Mutating a nanobody against a phage head-tail adapter protein

The starting design was a 115-residue nanobody (VHH) modelled against a phage head-tail adapter protein from Alphaproteobacteria. All structures and binding changes here were predicted by computer rather than observed in experiments.

Target sequence: MADELAGALNQRVAIETWVAARDAAGADTGHWQAAGPAYAAVVPDGAGGVAGEARRSRRRWLVTLRAPTVVSLTSRLIWNGRYLAVLAVESDPRRPDRVQLRCEGREA

Starting nanobody, numbered sequentially rather than by an antibody scheme: QLQLVESGGGLVQAGGSMRLSCAASRNIEDDYMGWHRQAPGKQRELVAKIYDDLTDYADSVKGRFTISRDNTKNTVYLQMNSLKVEDTAVYYCAAAEGFFQPNYWGQGTQVTVSS

Co-folded model of the target and the binder:
């Protein structure tokens, strides 16, 4: 039964993944490719450390998605019109139905 | 406006260790830093990344490689242990300002692991 998780996944995010490429001259020509929408839980994550606070008011978020997911270390999320950088992808073997992402976005 | 220079590559026997360094031309505390590698005939792949206090790794290197940085020296390191022949590649240091699209690259350093 996934009712508990389904109720928690109440935010819509768009997932994008960087597709690297180079042209004939060796210049980077990569682009962000849409990898589809997903429902997520998005909550503040206070685990930014002292350096995070000193480097400006960037907000950390803990994002939970249902496993399996296309999200990887080369992904970013779009949530409420903001970009969230995926800093780490974490799985808890005690909860194999979900994946947690540590993300950072910038306040507008 | 950010230059990255890799060093520390070379020839190493399987099972051995090697540390790569990436010197940056400016402070990199606010940058997303990473190591990528490209084996002959393959696409460049992310190996490890570091931002603030968070690190993560490709599955193929977890437990063997460690990324770290020294902000006082503007340098990122990749410690590679238990090297395998399949780790043979050119290793690139990369930096991304803002949102995780690498927009600065080093010229690469060759790592060759012999059996």
């Amino acid at each position: 039964m996934a009712d508990e998780l389904a109720g928690a996944l109440n935010q819509r995010v768009a997932i994008e993944t960087w597709v690297a490429a180079r042209d004939a001259a060796g210049a980077d020509t990569g682009h962000w490719q849409a990898a589809g929408p997903a429902y997520a839980a998005v909550v503040p994550d206070g685990a930014g450390g002292v350096a995070g606070e000193a480097r400006r008011s960037r907000r950390r978020w803990l994002v939970t998605l249902r496993a399996p997911t296309v999200v990887s270390l080369t992904s970013r999320l779009i949530w409420n019109g903001r970009y969230l950088a995926v800093l780490a992808v974490e799985s808890d073997p005690r909860r194999p139905d979900r994946v947690q992402l540590r993300c950072e976005g910038r306040e507008a | 406006q950010l230059q990255l220079v890799e060093s520390g590559g070379g020839l190493v026997q399987a099972g051995g260790s090697m540390r790569l360094s990436c010197a940056a031309s400016r402070n990199i505390e606010d940058d997303y830093m990473g190591w990528h590698r490209q084996a002959p005939g393959k696409q460049r792949e992310l190996v490890a990344k570091i931002y603030d206090d968070l690190t993560d790794y490709a599955d193929s290197v977890k437990g063997r490689f460690t990324i770290s940085r020294d902000n006082t020296k503007n340098t990122v390191y990749l410690q590679m242990n238990s090297l395998k022949v399949e780790d043979t590649a050119v290793y690139y240091c990369a930096a991304a300002e803002g949102f995780f699209q690498p927009n600065y690259w080093g010229q690469g350093t060759q790592v060759t692991v012999s059996s």

The nanobody's CDR2 lay across a hydrophobic stretch of target strand, Ala85 to Val89, and the nearby target Leu73. Binder Tyr32, Lys49, Tyr51 and Leu54 gathered around target Leu87, while binder Asp52 and Asp53 paired with target Arg60. In CDR3, Phe99 rested on target Tyr83, Ala85 and Arg106, and Gln101 on target Trp18 and Trp32.

1. D56Y replaced a CDR2 aspartate that sat against target Leu73 and Ala88 and hydrogen-bonded to the backbone of target Val89. The resulting variant was predicted to be a looser binder than the starting design. It had no reliable pose, so any reason is inferred, but tyrosine probably could not reproduce that short-range backbone bond.

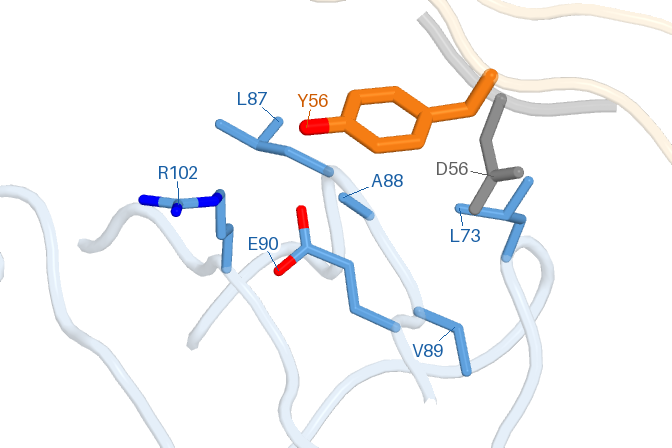
D56Y near target Leu73, Ala88 and Val89, with the old side chain gray, the new one orange and target residues blue. Here and below, any dashes link polar atoms that lie close in one sampled model; a bond that most other predictions lack is treated as absent in the text.

2. Y51Q+D52N changed neighbors in CDR2. Tyr51 had touched target Leu87 and hydrogen-bonded to target Arg58 and Glu104, while Asp52 had paired with target Arg60. As for binding, the prediction was a looser hold, with no dependable placement. Losing the ring, the charge or both could have been responsible.

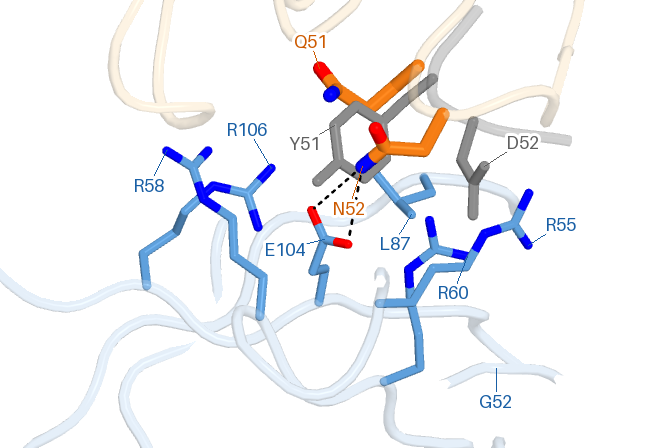
Y51Q+D52N with target Arg58, Arg60, Leu87 and Glu104.

3. D53Y+F100S replaced binder Asp53, salt-bridged to target Arg60, and CDR3's Phe100, which had no consistent contact. The pair was expected to weaken binding. The complex was too uncertain to show new contacts. The lost salt bridge was a plausible cause, although an effect of Ser100 on its loop could not be excluded.

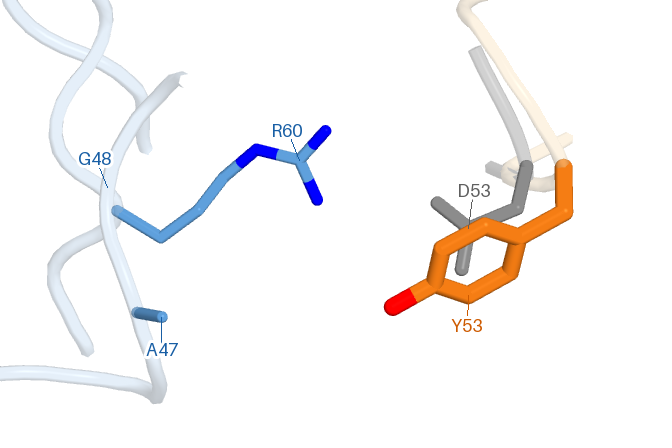
D53Y with target Ala47, Gly48 and Arg60.

4. D56V+P102T altered the aspartate bonded to the target's Val89 backbone and a CDR3 proline that grazed target Asp28. This variant came out as a looser predicted binder than the starting design, without a well-defined pose. Valine's side chain cannot hydrogen-bond, and removing proline can make a loop more flexible, so either may have contributed.

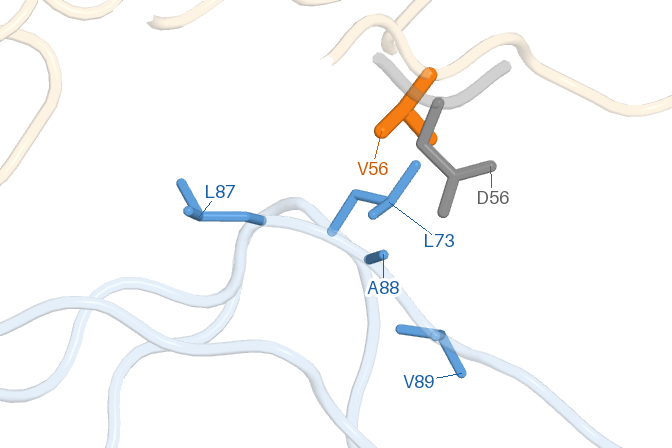
D56V with target Leu73, Leu87, Ala88 and Val89.

5. D52Y exchanged one of the binder's salt-bridge partners for target Arg60 for an aromatic residue. On this mutation, the verdict was weaker computed binding. No trustworthy pose emerged, but a bulky ring may have fitted poorly where a small polar group had met the arginine.

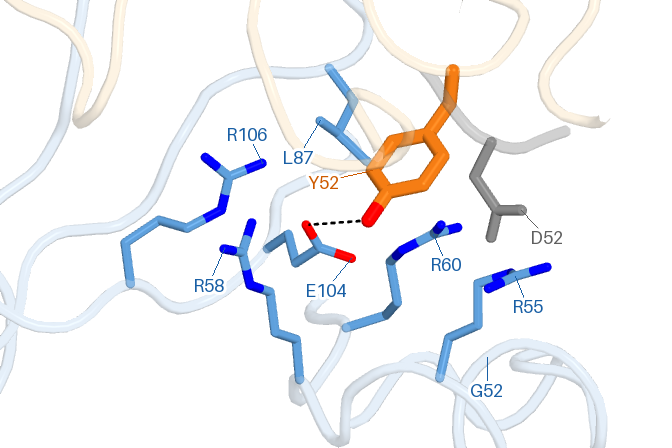
D52Y with target Arg55, Arg58, Arg60 and Glu104.

6. E29H changed a CDR1 glutamate that had no lasting contact with the target. It was expected to leave binding about as it was, and it was not kept. His29 also stayed clear of the target, which probably explains the indifference, although binder Tyr32 gained a hydrogen bond to target Glu104.

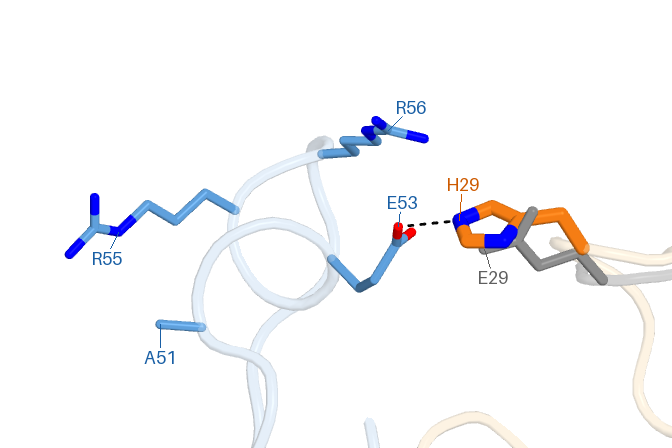
E29H with target Ala51, Glu53, Arg55 and Arg56.

7. D56W put the largest side chain where binder Asp56 had met target Leu73, Ala88 and Val89. The result was a looser predicted binder than the starting design, and it could not be placed with confidence. As with tyrosine, extra hydrophobic surface apparently did not make up for losing a compact hydrogen-bond acceptor.

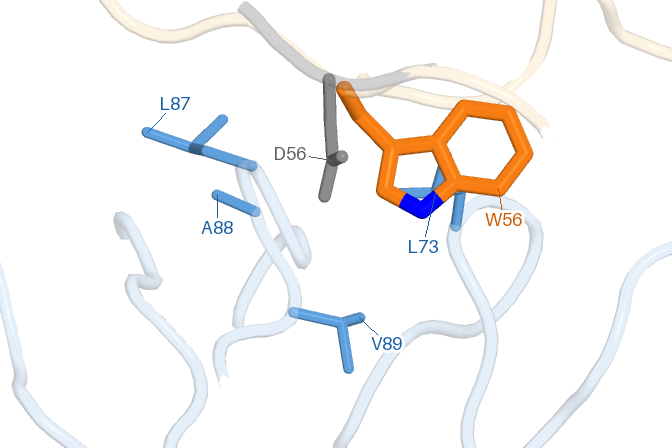
D56W laid onto the earlier design's pose, with target Leu73, Ala88 and Val89.

8. D53R reversed the charge of a binder residue salt-bridged to target Arg60. Here the nanobody was predicted to bind more loosely, and its position was unresolved. An attractive pair had presumably become a repulsive one, which supported a need for acid at position 53 more directly than variant 3 had.

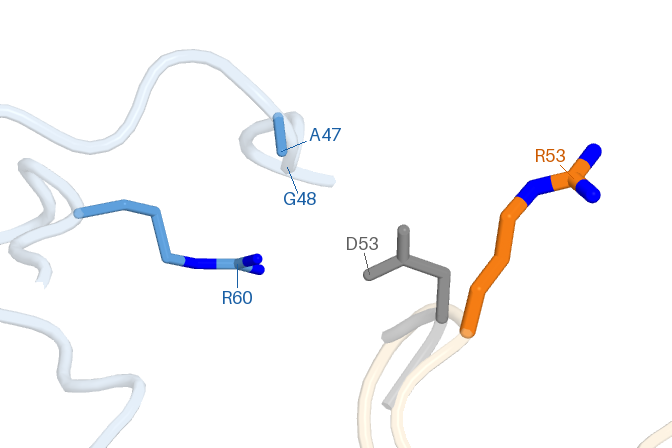
D53R with target Ala47, Gly48 and Arg60.

9. K49L+P102M replaced binder Lys49, which lay against target Leu73 and Leu87 and hydrogen-bonded to the backbone of target Leu73 and Val86, along with the proline brushing target Asp28. Binding was expected to stay about the same, and the pair was not carried forward. Neither new residue made a steady contact, and the nanobody shifted, taking its Leu46 and Asp56 off target Leu73 and its Leu54 off target Arg102. The contacts did not explain why these losses were tolerated.

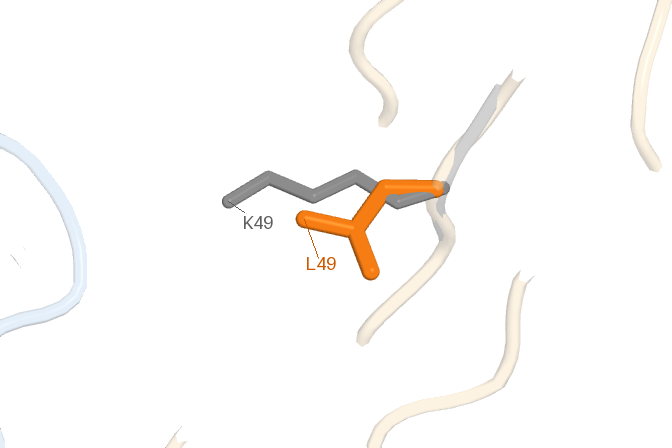
K49L with the old binder laid onto the new pose and no target residue close enough to draw.

10. D56I put a branched hydrocarbon in place of the aspartate beside target Leu73, Ala88 and Val89. The variant was modelled as a looser binder than the starting design, with no convincing pose. Aromatic and aliphatic replacements had now fared alike, suggesting that the bond to the target backbone mattered more than matching the greasy side chains around it.

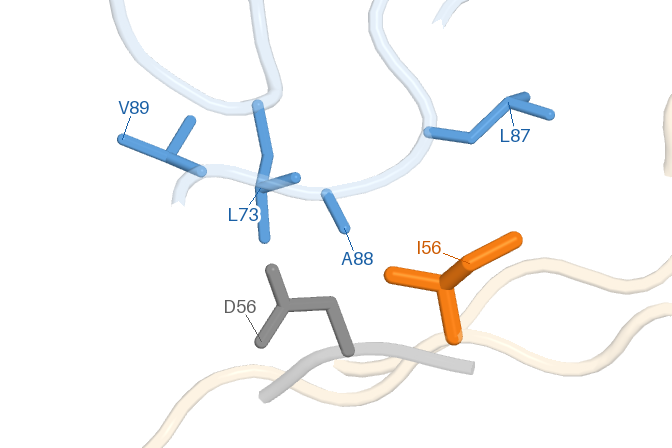
D56I with target Leu73, Leu87, Ala88 and Val89.

11. D30W+Y51W replaced CDR1's Asp30, in slight contact with target Arg58, and CDR2's Tyr51, which engaged target Arg58, Leu87 and Glu104. The pair was expected to weaken binding, and the geometry was left uncertain. Tryptophan is larger than tyrosine and lacks its hydroxyl, so it may have disrupted the hydrogen bonds at position 51, though Trp30 could share the blame.

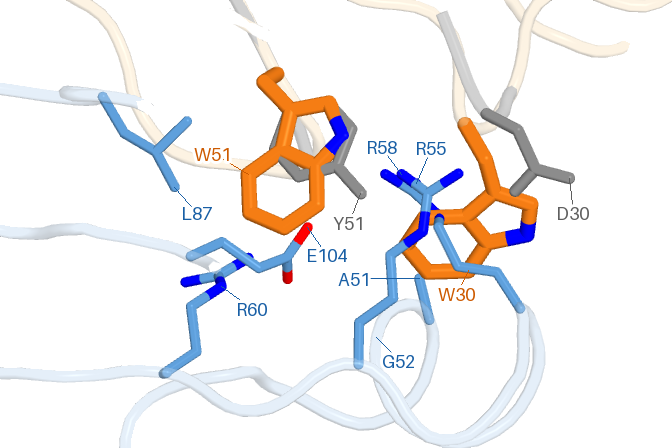
D30W+Y51W laid onto the earlier design's pose, with target Arg58, Leu87 and Glu104.

12. Y32F+D52Q changed the CDR1 tyrosine resting on target Leu87 and a CDR2 aspartate paired with target Arg60. For this pair, the prediction was tighter binding, making it the best design so far. Binder Phe32 still touched target Leu87, and Gln52 hydrogen-bonded to target Arg60, so a charge at position 52 was evidently dispensable. Glutamine's longer reach or phenylalanine's more hydrophobic ring may have helped, but neither was tested alone.

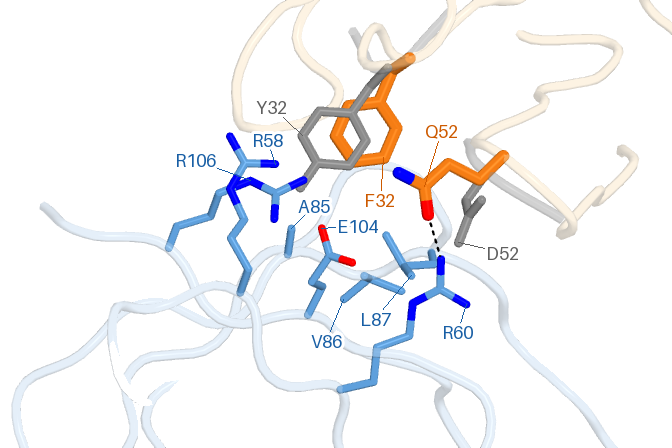
Y32F+D52Q with target Arg60, Ala85, Leu87 and Arg106.

13. Q101K, made on top of Y32F+D52Q, replaced the CDR3 glutamine lying against target Trp18 and Trp32. It was expected to improve binding and was kept. Lys101 lay against the same rings. A likely reason for the gain was cation–π attraction, in which a positive side chain is drawn to the electron-rich face of a tryptophan.

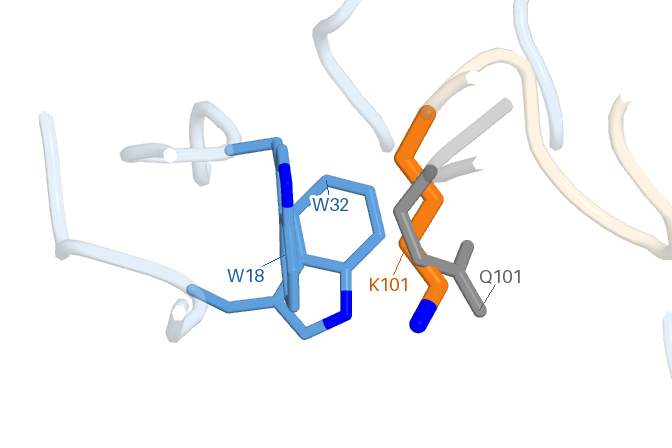
Q101K with target Trp18 and Trp32.

14. G98D added a side chain where a CDR3 glycine had hydrogen-bonded to target Arg106 through its backbone. The variant was predicted to be a far tighter binder than the best design so far, and it took over that role. Asp98 packed against target Arg106 and formed a salt bridge with it, the probable source of the gain. Binder Phe32 moved from target Leu87 to Ala85 and Arg106. There were apparent costs too: binder Asp30 lost a salt bridge it had by then formed with target Arg58, binder Lys49 lost a bond to the target's Leu87 backbone, and binder Arg44 came near the like-charged target Arg22.

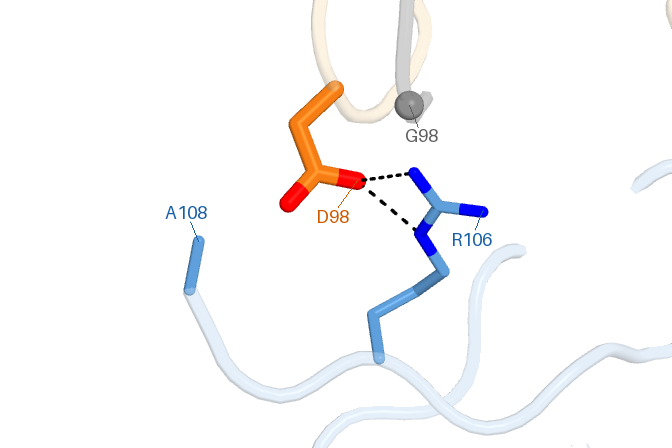
G98D with target Arg106 and Ala108.

15. Q52W+P102H replaced binder Gln52, which touched target Val50 and hydrogen-bonded to target Arg60, and binder Pro102, which skimmed target Trp18 and Asp28. Against the best design so far, computed binding was far looser, and no credible pose was found. Together with D52Y, this suggested that position 52 suited large rings poorly, although His102 may have contributed.

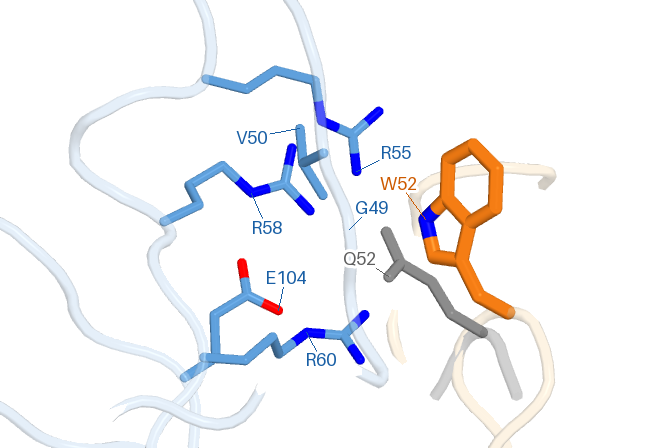
Q52W with target Val50, Arg58 and Arg60.

16. K49R altered the lysine that packed against target Leu73 and Leu87 and bonded to the backbone of target Leu73 and Val86. It was expected to weaken binding and was dropped. Arg49 kept the packing but bonded to the backbone of target Val86 and Leu87, and binder Leu46 lost touch with target Leu73. Binder Phe32 returned to target Leu87, and binder Asp98 gained a salt bridge to target Arg58. With gains and losses mixed, the contacts gave no clear explanation.

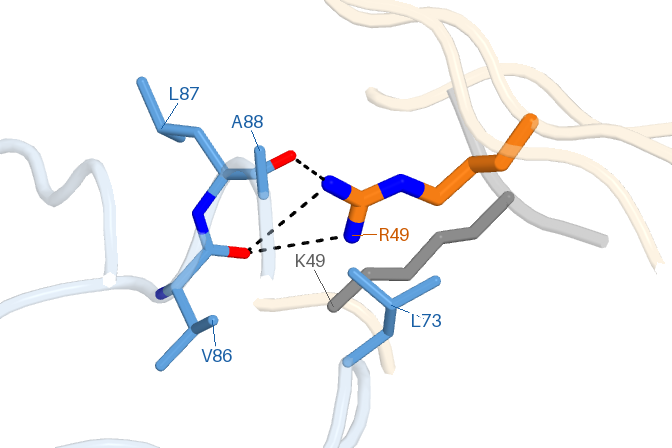
K49R with target Leu73, Val86, Leu87 and Ala88.

17. Q52D+F99G restored aspartate in place of the glutamine facing target Val50 and Arg60, and removed a CDR3 ring nestled among target Trp32, Arg76, Tyr83, Ala85 and Arg106. The result was a far looser predicted binder than the best design so far. Asp52 regained its salt bridge to target Arg60, but Gly99 only grazed target Ala85 and Arg106. Binder Asp98 lost its salt bridge, and binder Phe100 left target Leu87 for target Trp32, which binder Lys101 no longer touched. Phe99 had probably anchored the loop, though the reversion at position 52 may also have cost something.

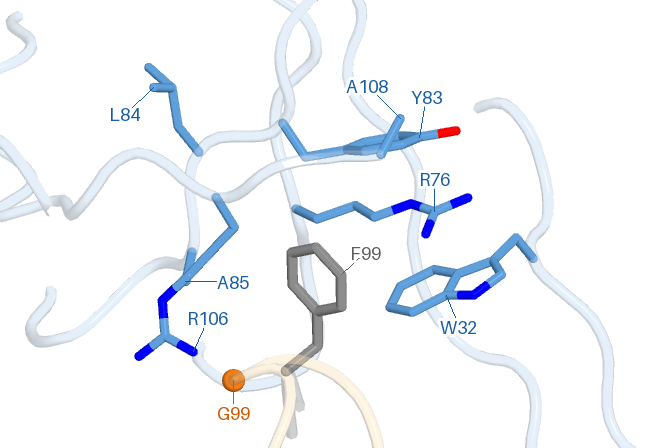
F99G with target Trp32, Arg76, Tyr83, Ala85 and Arg106.

18. E97W replaced a CDR3 glutamate in marginal contact with target Arg106. It was expected to weaken binding greatly relative to the best design so far. Trp97 merely brushed target Arg55 and Arg106, and binder Phe32 regained target Leu87, which did not account for so large a drop. Losing a negative charge near target arginines was one possibility.

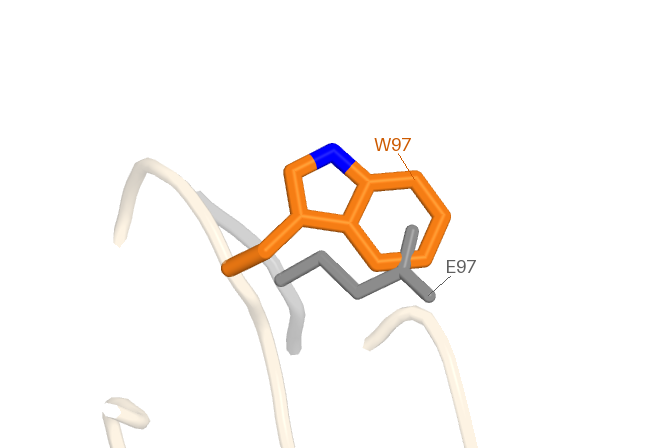
E97W, with no target residue close enough to draw.

The best design overall was variant 14, carrying Y32F+D52Q+G98D+Q101K. It had a confidently modelled interface and was predicted to bind far more tightly than the start.

Final sequence: QLQLVESGGGLVQAGGSMRLSCAASRNIEDDFMGWHRQAPGKQRELVAKIYQDLTDYADSVKGRFTISRDNTKNTVYLQMNSLKVEDTAVYYCAAAEDFFKPNYWGQGTQVTVSS

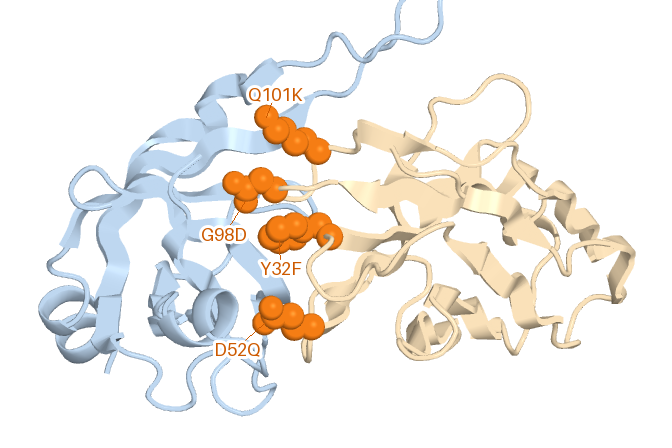
The whole final complex, with the target pale blue, the binder pale orange and side chains that differ from the start as orange spheres.

Overall, the predictions favored a binder that covered the target's hydrophobic strand and gave the surrounding arginines acidic or polar partners. The clearest gains were in CDR3: aspartate at 98 for target Arg106 and lysine at 101 for target Trp18 and Trp32. Between them, binder Phe99 appeared to be the aromatic anchor.

In CDR2, they favored tyrosine at 51 between target Leu87 and its charged neighbors, an acid at 53 for target Arg60, and aspartate at 56 for the target's Val89 backbone. Glutamine at 52 and phenylalanine at CDR1 position 32 were supported only as a pair. Lysine was preferred to arginine at 49, although a variant with leucine there was tolerated in a shifted pose.

The predictions argued against hydrophobic replacements at binder position 56, large rings at 52, a positive charge at 53 and tryptophan in place of Glu97, even though that glutamate scarcely met the target.